# An antibody Fv against a nitrogen starvation response protein

The surface this antibody covers is mostly strands and adjoining loops, with charged side chains set among hydrophobic ones. It belongs to an MSMEG_0570 family nitrogen starvation response protein from Gammaproteobacteria. All structures and binding outcomes here are computed, not measured.

Target: MPALNFKVRWPDGSIDVCYSPSTVLHEYLKETQCYSVSEFLTRARSALNEASARVERKYGYQCSSAMDQLGRINMKAAKFNQDDDGRVEIISITP

Starting design: VH: QVQLRESGPGLVKPSQTLSLTCTVSGDSVSSSDNHWNWIRQRPGRGLEWIGYILSSGRTNYNPSLRSRIAISLETAKNQLSLRLSSVSAADTAIYYCAREGELEGGGTYWPTIGFWGQGTLVTVSS VL: DIQMTQSPSSLSASVGDRVTITCRASHNIKNSLNWYQQKPGKAPKLLIYAASNLHSGVPSRFSGSGSRTDFTLTISSLQPEDFAAYYCQQQYNFRVTFGQGTRLEIK

This is the structural model for those sequences.
């Protein structure tokens, strides 16, 4: 099951290289698209939870890297929750 | 190692379209996920951001100039271009192309305008 | 749109002086601010990124501080090569705005 990196630009301009253990990410996020911080968080959570579930079903053990990635996204998004004008850009999604 | 070089006519008449090309070496405009910027500096004035383009072709423009700007990629030549329509004397400036530089930190990067061309002077005059 | 007000517009100083240059943003830009130096006939050169981080190869006499709307560039002991123009640049929400610049001249 091929893994993906997705590069994300946050409202402050900072860029994170994020990891998904499954191509299911493509069902939730689109390259070059912008989302509100809250919508990005909702989509990223759904994508990474499903990706983790697929890895666990296929290999029989939990995918800690997917959950670690979701934790980092949650922490970063919290910096912008009181700032509803913030936009998140999906710069790239690459294998 | 990344190098950028602006080229185009040095003189443009009022009401015409200013067209510039930026030739890139040491990187690819089609496969890089960096912002490719145009920036200008009018005589005796400060720096003014014009806009950027991504390898996907997506653009973002300075709102004050947006109606007159077109930035595009010419991937076969590894170039980006700027077209600025309906020019006047106020568009006389040194024009720079520039690539985003990313400063690292444990999976977090801070974008800068890190790689600049030498600049090219365009004069708008009748 | 986010406006950057830089002050002073010009400044005369002597070698060895402590110099401060300020930028004020019209909106909260968190720490999305970079500082550049530009010498005559040259493209700008990065000094400080993300408000306070010194770019590699930049002398330690340069420092940046501030957040949200108020930012400061400081040169602790001015050197002859520091006479140049200085610009702040913000990049919040994918838009780029430069301050109008500060010319630092020899007294």
């Amino acid at each position: 099951m091929p893994a993906l990196n997705f590069k994300v630009r946050w409202p402050d301009g900072s860029i994170d290289v994020c990891y998904s253990p499954s191509t299911v990410l493509h069902e939730y996020l689109k390259e070059t698209q912008c989302y509100s911080v809250s919508e990005f968080l909702t989509r990223a959570r759904s994508a990474l939870n499903e990706a983790s579930a697929r890895v666990e079903r296929k290999y029989g053990y939990q995918c800690s890297s997917a959950m670690d990635q979701l934790g980092r996204i949650n922490m970063k998004a919290a910096k912008f929750n009181q700032d509803d004008d913030g936009r998140v850009e999906i710069i790239s999604i690459t294998p | 190692q990344v190098q950028l070089r602006e080229s185009g006519p040095g003189l443009v008449k009022p009401s015409q379209t200013l067209s510039l090309t930026c030739t890139v070496s040491g990187d690819s405009v089609s496969s890089s996920d960096n912002h490719w910027n145009w920036i200008r500096q009018r005589p005796g004035r400060g720096l003014e951001w014009i806009g950027y383009i991504l390898s996907s072709g997506r653009t973002n423009y300075n709102p004050s100039l947006r109606s007159r700007i077109a930035i595009s990629l010419e991937t076969a030549k590894n170039q980006l271009s700027l077209r600025l329509s309906s020019v006047s004397a106020a568009d006389t400036a040194i024009y720079y192309c520039a690539r985003e530089g990313e400063l690292e930190g444990g999976g977090t990067y801070w974008p800068t305008i890190g790689f600049w061309g030498q600049g090219t002077l365009v004069t708008v005059s009748s | 749109d986010i406006q950057m007000t830089q002050s002073p517009s010009s400044l005369s100083a002597s070698v060895g002086d402590r110099v401060t240059i300020t930028c004020r943003a019209s909106h909260n830009i968190k720490n999305s601010l970079n500082w550049y130096q530009q010498k005559p006939g040259k493209a700008p050169k990065l000094l400080i990124y993300a408000a306070s981080n010194l770019h590699s190869g930049v002398p330690s006499r340069f420092s940046g501080s501030g957040s949200r709307t108020d930012f400061t560039l400081t040169i602790s002991s001015l050197q002859p090569e520091d006479f140049a123009a200085y610009y702040c640049q913000q990049q919040y929400n994918f838009r780029v705005t430069f301050g109008q610049g500060t010319r630092l001249e020899i007294k």

Numbering runs sequentially along each chain, without an antibody scheme. Initially, the heavy chain meets target Lys7, Arg9 and the strand around Ile15, while the light chain covers Pro11, Asp12 and much of Asp83 to Glu89.

## 1. Heavy-chain S32R and E104L

This variant should bind more tightly than the starting design. Neither original residue makes steady contact, but heavy-chain Arg32 forms a salt bridge with target Glu31 and rests against Ser92. Heavy-chain Leu104 stays unengaged, so the new charge pair is the likelier cause, though it is not isolated. Both mutations are kept.

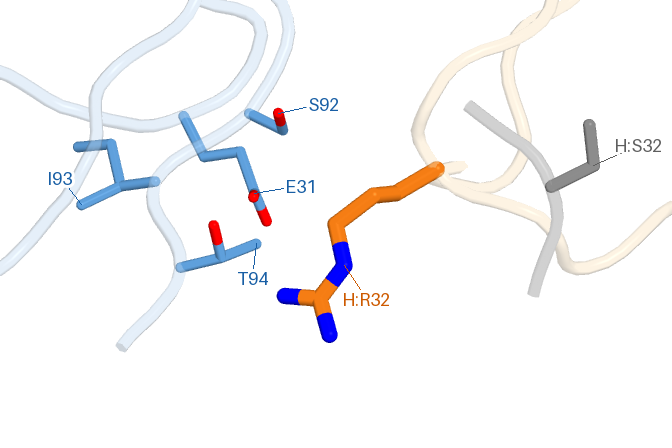
Heavy-chain S32R (old side chain gray, new orange) beside target Glu31 and Ser92 (blue). Dashes in these pictures mark polar contacts in a single prediction; the discussion ignores those that don't recur across predictions.

## 2. Heavy-chain T108V

Per the model, binding after T108V falls far below that of the best design so far. The threonine hydrogen-bonds to target Asp16 and the Ile15 backbone; with valine, no reliable complex emerges. Valine is similar in size but lacks the hydroxyl, suggesting that polarity matters here. Threonine stays.

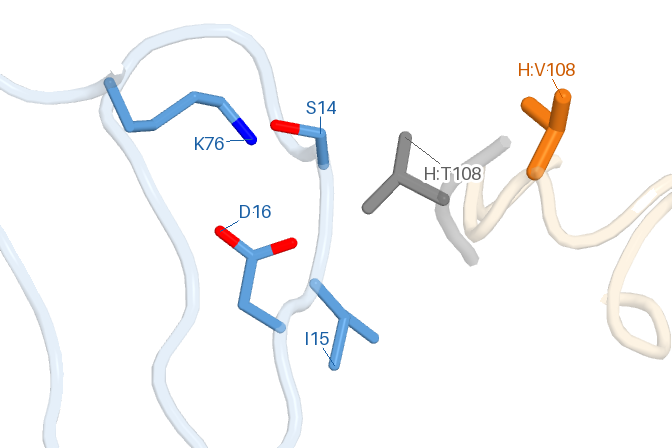
Heavy-chain T108V with target Ser14, Ile15 and Asp16.

## 3. Light-chain F94L

Relative to the best design so far, F94L makes a poorer predicted binder. Phenylalanine lies against target Arg9, Cys34, Arg87, Val88 and Glu89, whereas leucine reaches only Arg9 and Glu89. Leucine may fit this patch less well, and it is dropped.

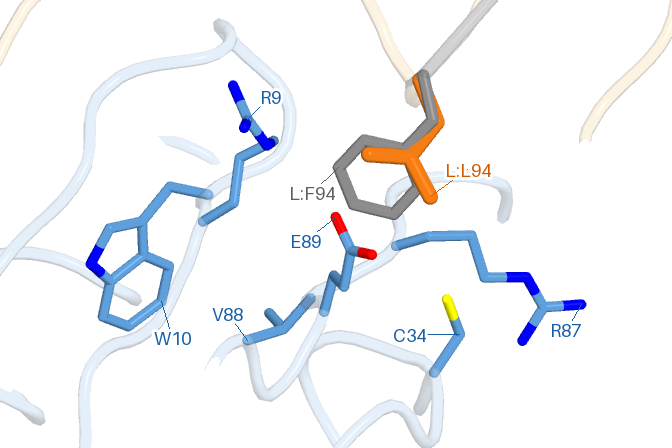
Light-chain F94L with target Arg9, Cys34 and Arg87 to Glu89.

## 4. Heavy-chain H35Y and G101E

With H35Y and G101E, predicted affinity climbs. Heavy-chain His35 hydrogen-bonds to target Arg9 and Glu89; tyrosine keeps a bond to Glu89 and lays its larger ring against Arg9 and Ile91. That packing may explain the gain, although G101E, without steady contact before or after, could act indirectly. Both carry forward.

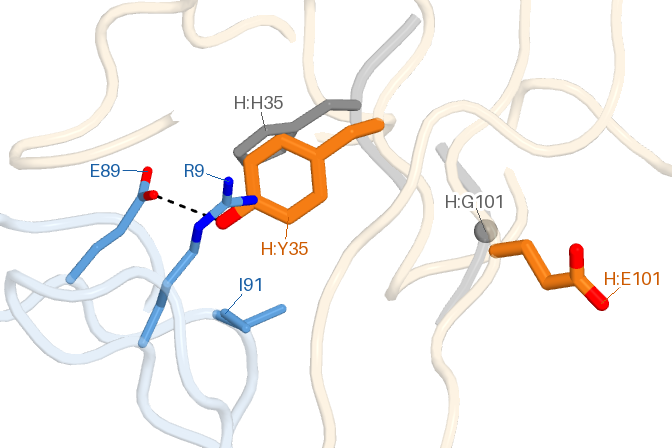
Heavy-chain H35Y and G101E with target Arg9, Glu89 and Ile91.

## 5. Heavy-chain R32S and P111L

This variant should bind about as well as the best design so far. Serine gives up the salt bridge to target Glu31. Leucine, which has the backbone NH that proline lacks, gains a hydrogen bond to target Gly13. The effects may cancel, and neither mutation is kept.

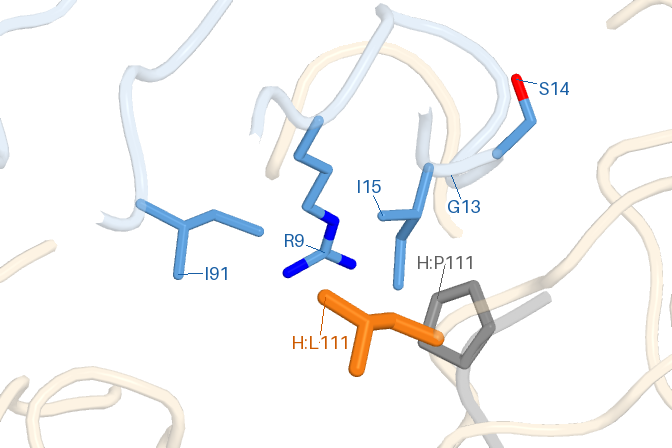
Heavy-chain P111L with target Arg9, Gly13 and Ile15.

## 6. Heavy-chain E102S and light-chain F94L

Modelled binding moves downward after E102S and F94L. Serine loses glutamate's salt bridge to target Lys7, and leucine again misses target Arg87 and Val88. Since F94L is unfavorable alone, the cost of E102S is unclear. Both are discarded.

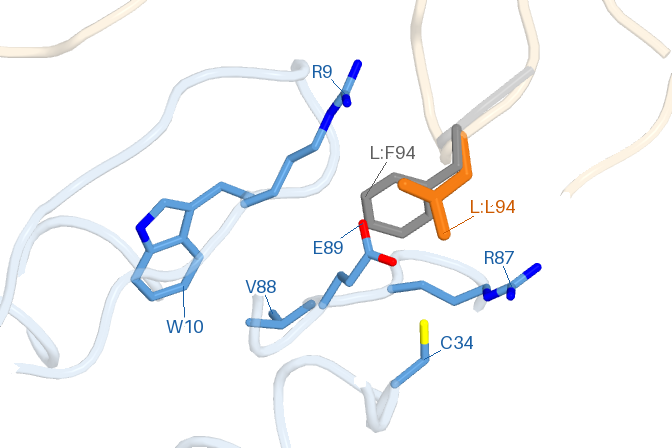
Light-chain F94L with target Arg9, Arg87 and Val88.

## 7. Heavy-chain Y35E and W110K

These mutations make a far poorer predicted binder than the best design so far, with no dependable bound structure. They remove tyrosine's ring from target Arg9 and Ile91, and tryptophan's from Asp12 and Ser14. The new glutamate might also repel target Glu89. Either mutation could be responsible, and neither is kept.

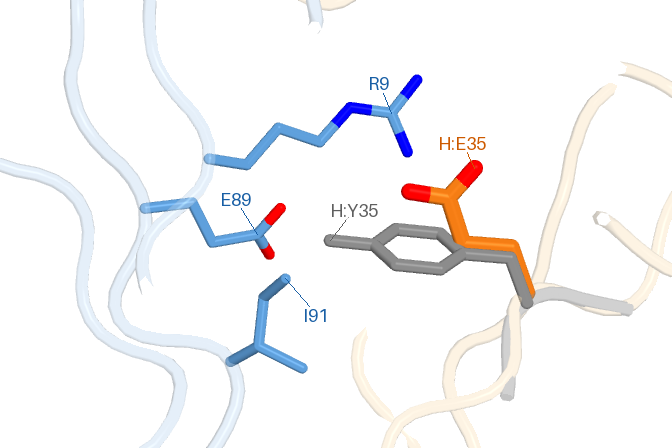
Heavy-chain Y35E, overlaid on the earlier pose, with target Arg9, Glu89 and Ile91.

## 8. Heavy-chain T108Q and Y109V

Where T108Q and Y109V are made, predicted affinity is roughly preserved. Glutamine trades threonine's hydrogen bonds for a bond to target Lys76. Valine keeps tyrosine's packing and backbone bond with target Ile15, a reminder that backbone pairing can survive a side-chain swap. Neither is adopted.

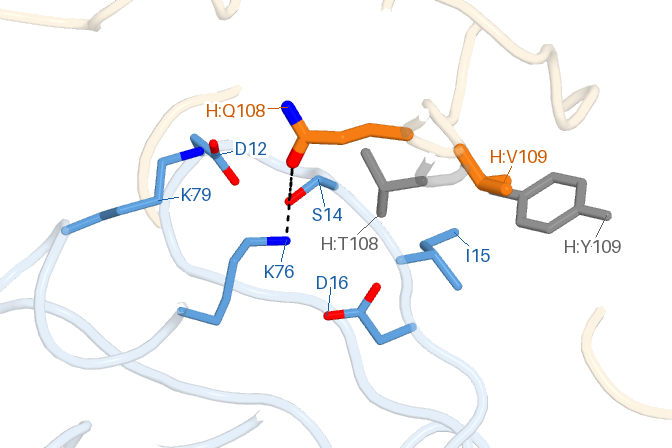
Heavy-chain T108Q and Y109V with target Ile15, Asp16 and Lys76.

## 9. Heavy-chain S56H and light-chain F94G

This variant should roughly match the best design so far. Histidine touches target Thr32 as serine does, while glycine loses all of phenylalanine's steady contacts. Light-chain Lys30 gains contact with target Asp12, but it also does so in variant 6, so the contacts do not explain this tolerance. Neither mutation is kept.

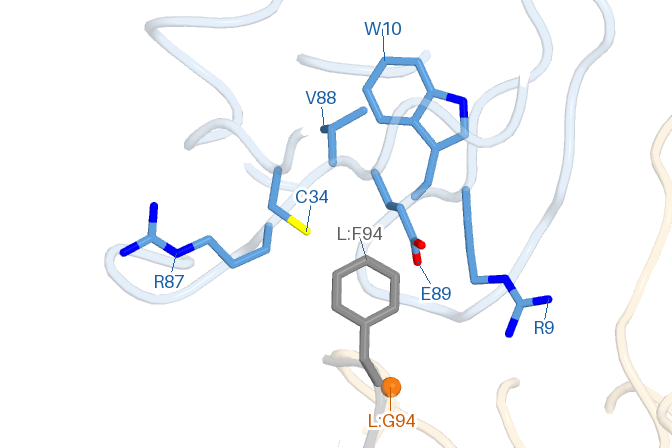
Light-chain F94G with target Arg9 and Arg87 to Glu89.

## 10. Heavy-chain Y109L and light-chain F94V

Per the model, binding declines after Y109L and F94V. Leucine preserves tyrosine's contacts with target Ile15, but valine retains only target Arg9 from phenylalanine's patch. F94V is therefore the likelier cause, and both are dropped.

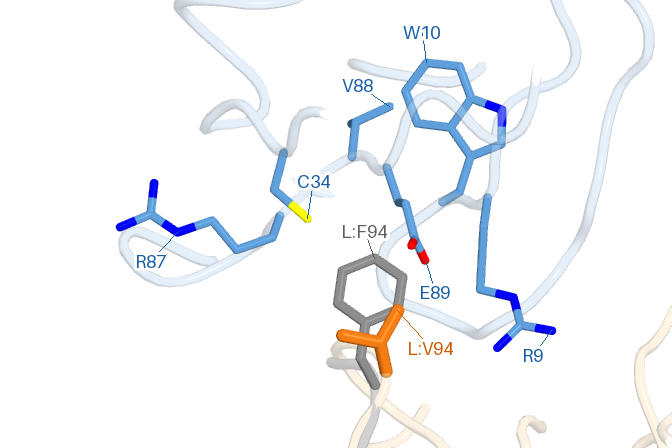
Light-chain F94V with target Arg9 and Arg87 to Glu89.

## 11. Heavy-chain Y35F and P111A

Relative to the best design so far, this pair makes a roughly equivalent predicted binder. Phenylalanine keeps tyrosine's packing but cannot hydrogen-bond to target Glu89. Alanine gains a backbone bond to target Gly13, and heavy-chain Tyr52 now bonds to target Arg9 and Glu89, perhaps compensating. Neither mutation carries forward.

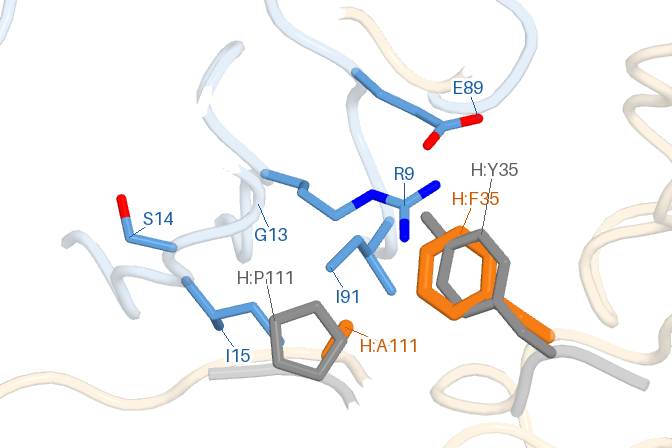
Heavy-chain P111A and Y35F with target Arg9, Gly13 and Glu89.

## 12. Heavy-chain R32Y

With R32Y, predicted affinity slips. Arginine pairs with target Glu31, bonds to the Ile93 backbone and lies against Ser92 and Thr94; tyrosine finds no lasting contact. A bulky, neutral ring seems ill suited here, so arginine stays.

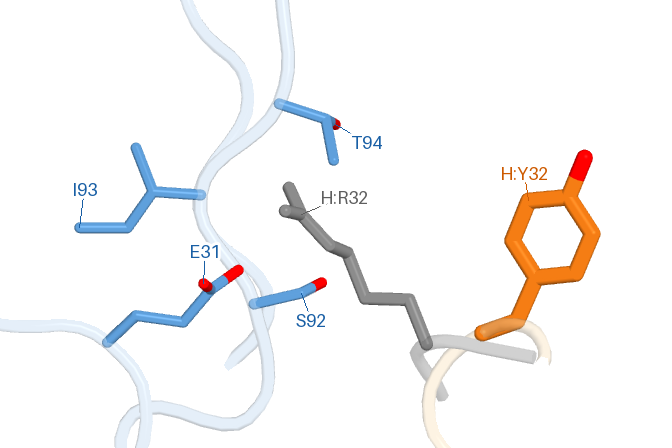
Heavy-chain R32Y with target Glu31 and Ser92 to Thr94.

## 13. Heavy-chain T108Q and light-chain F94V

This variant should bind far less tightly than the best design so far. Glutamine again bonds to target Lys76 in place of Ile15 and Asp16, while valine only grazes Arg9 and Glu89. Since T108Q is tolerated in variant 8, F94V or the combination probably accounts for the loss. Both are discarded.

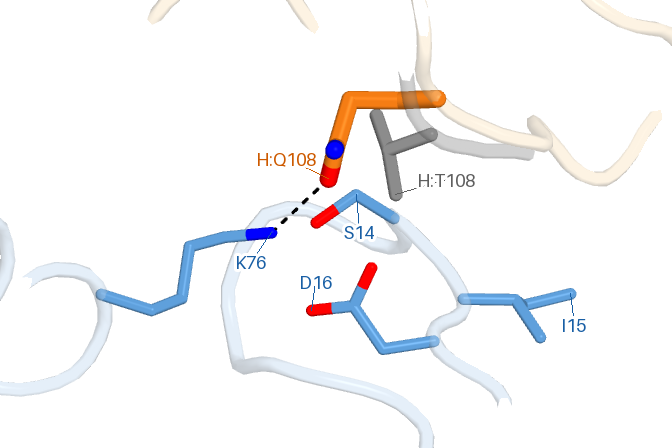
Heavy-chain T108Q with target Ser14, Asp16 and Lys76.

## 14. Heavy-chain R58Y and T108H

Modelled binding moves sharply downward after R58Y and T108H. Tyrosine still touches target Thr32 but loses arginine's bond to that backbone and its salt bridge to Glu89. Histidine holds target Asp16 but releases the Ile15 backbone. These polar losses may add up, and neither mutation is kept.

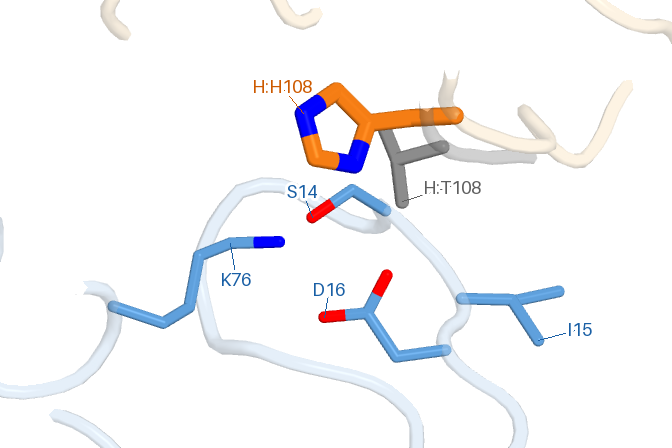
Heavy-chain T108H with target Ile15 and Asp16.

## 15. Heavy-chain R32K and W110L

This pair makes a much poorer predicted binder than the best design so far. Lysine keeps the salt bridge to target Glu31 but none of arginine's contacts with Ser92 to Thr94. Leucine reaches target Ser14 but, unlike tryptophan, misses Asp12. Preserving charge and hydrophobicity is apparently not enough, and both are dropped.

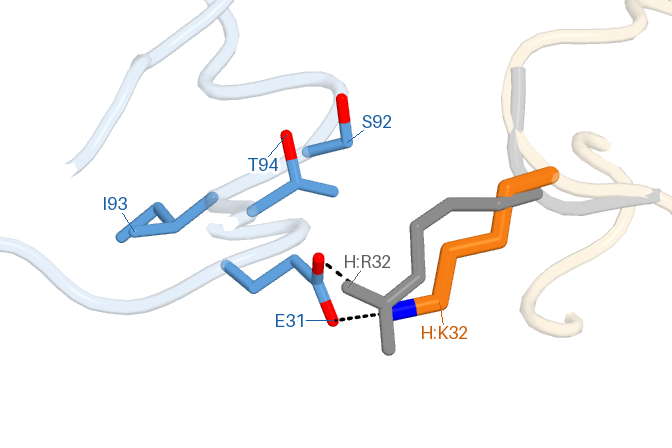
Heavy-chain R32K with target Glu31 and Ser92 to Thr94.

## 16. Heavy-chain L54G

Where L54G is made, predicted affinity rises. Leucine only brushes target Glu89, and glycine makes no steady contact, so the contacts do not explain the gain. Glycine may let this CDR-H2 loop adopt a more comfortable backbone shape. The mutation is kept.

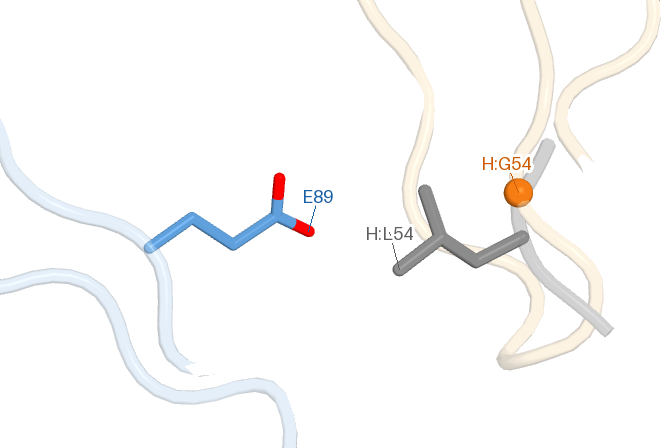
Heavy-chain L54G with target Glu89.

## 17. Heavy-chain Y109F

The Y109F variant should bind about as well as the best design so far. Both residues rest against target Ile15 and bond to its backbone, suggesting that the hydroxyl is dispensable. Tyrosine stays.

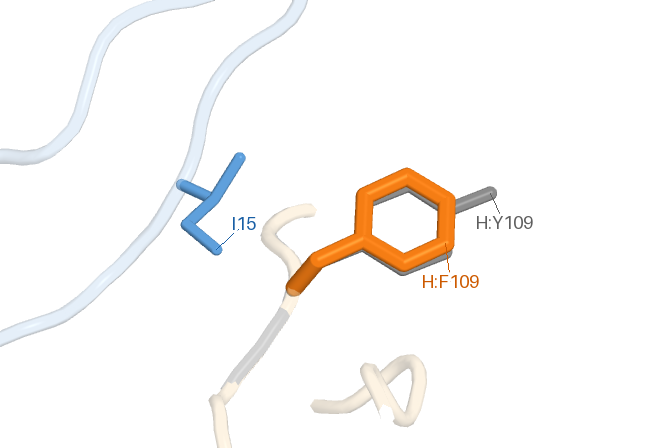
Heavy-chain Y109F with target Ile15.

## 18. Heavy-chain E102L and light-chain N93Y

Per the model, binding after E102L and N93Y stays about level. Leucine loses the salt bridge to target Lys7 but still touches Ile15. Tyrosine keeps asparagine's backbone bond to target Pro11, exchanging bonds to the Asp85 and Arg87 backbones for a bond to Asp83 and packing along that loop. Gains may offset losses, and neither is adopted.

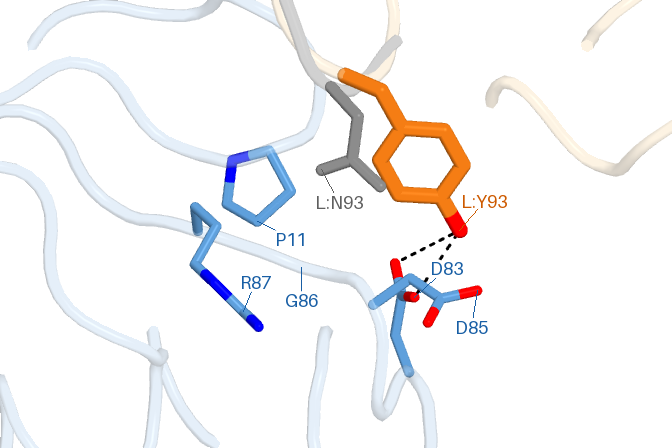
Light-chain N93Y with target Pro11, Asp83 and Asp85 to Arg87.

## What this target wants from a binder

The best design overall is variant 16, carrying heavy-chain S32R, H35Y, L54G, G101E and E104L. It is predicted to bind far better than the start.

Final design: VH: QVQLRESGPGLVKPSQTLSLTCTVSGDSVSSRDNYWNWIRQRPGRGLEWIGYIGSSGRTNYNPSLRSRIAISLETAKNQLSLRLSSVSAADTAIYYCAREEELLGGGTYWPTIGFWGQGTLVTVSS VL: DIQMTQSPSSLSASVGDRVTITCRASHNIKNSLNWYQQKPGKAPKLLIYAASNLHSGVPSRFSGSGSRTDFTLTISSLQPEDFAAYYCQQQYNFRVTFGQGTRLEIK

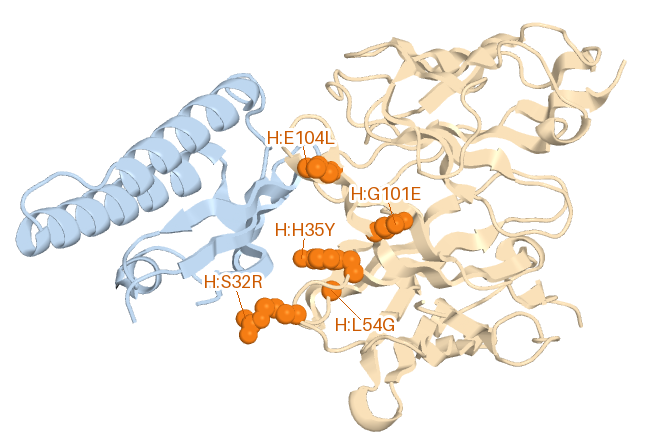
The final complex, with the target pale blue, the binder pale orange and the changed side chains as orange spheres.

On the heavy chain, the predictions favor arginine at 32 facing target Glu31, an aromatic ring at 35 near target Glu89, glycine at 54 and a polar threonine at 108 beside target Asp16. Heavy-chain Asp33, Glu100 and Glu102 complement target Lys7 and Arg9. Heavy-chain position 109 pairs with target Ile15 through its backbone and appears permissive, as does 111.

On the light chain, Tyr92 and Asn93 hold the target loops around Pro11 and Asp83. Phenylalanine is favored at light-chain 94 over leucine and probably valine, although glycine is tolerated in one pairing.

The predictions argue against heavy-chain Val108 and Tyr32. They also suggest keeping heavy-chain Arg58 and Trp110, though that evidence comes only from paired mutations.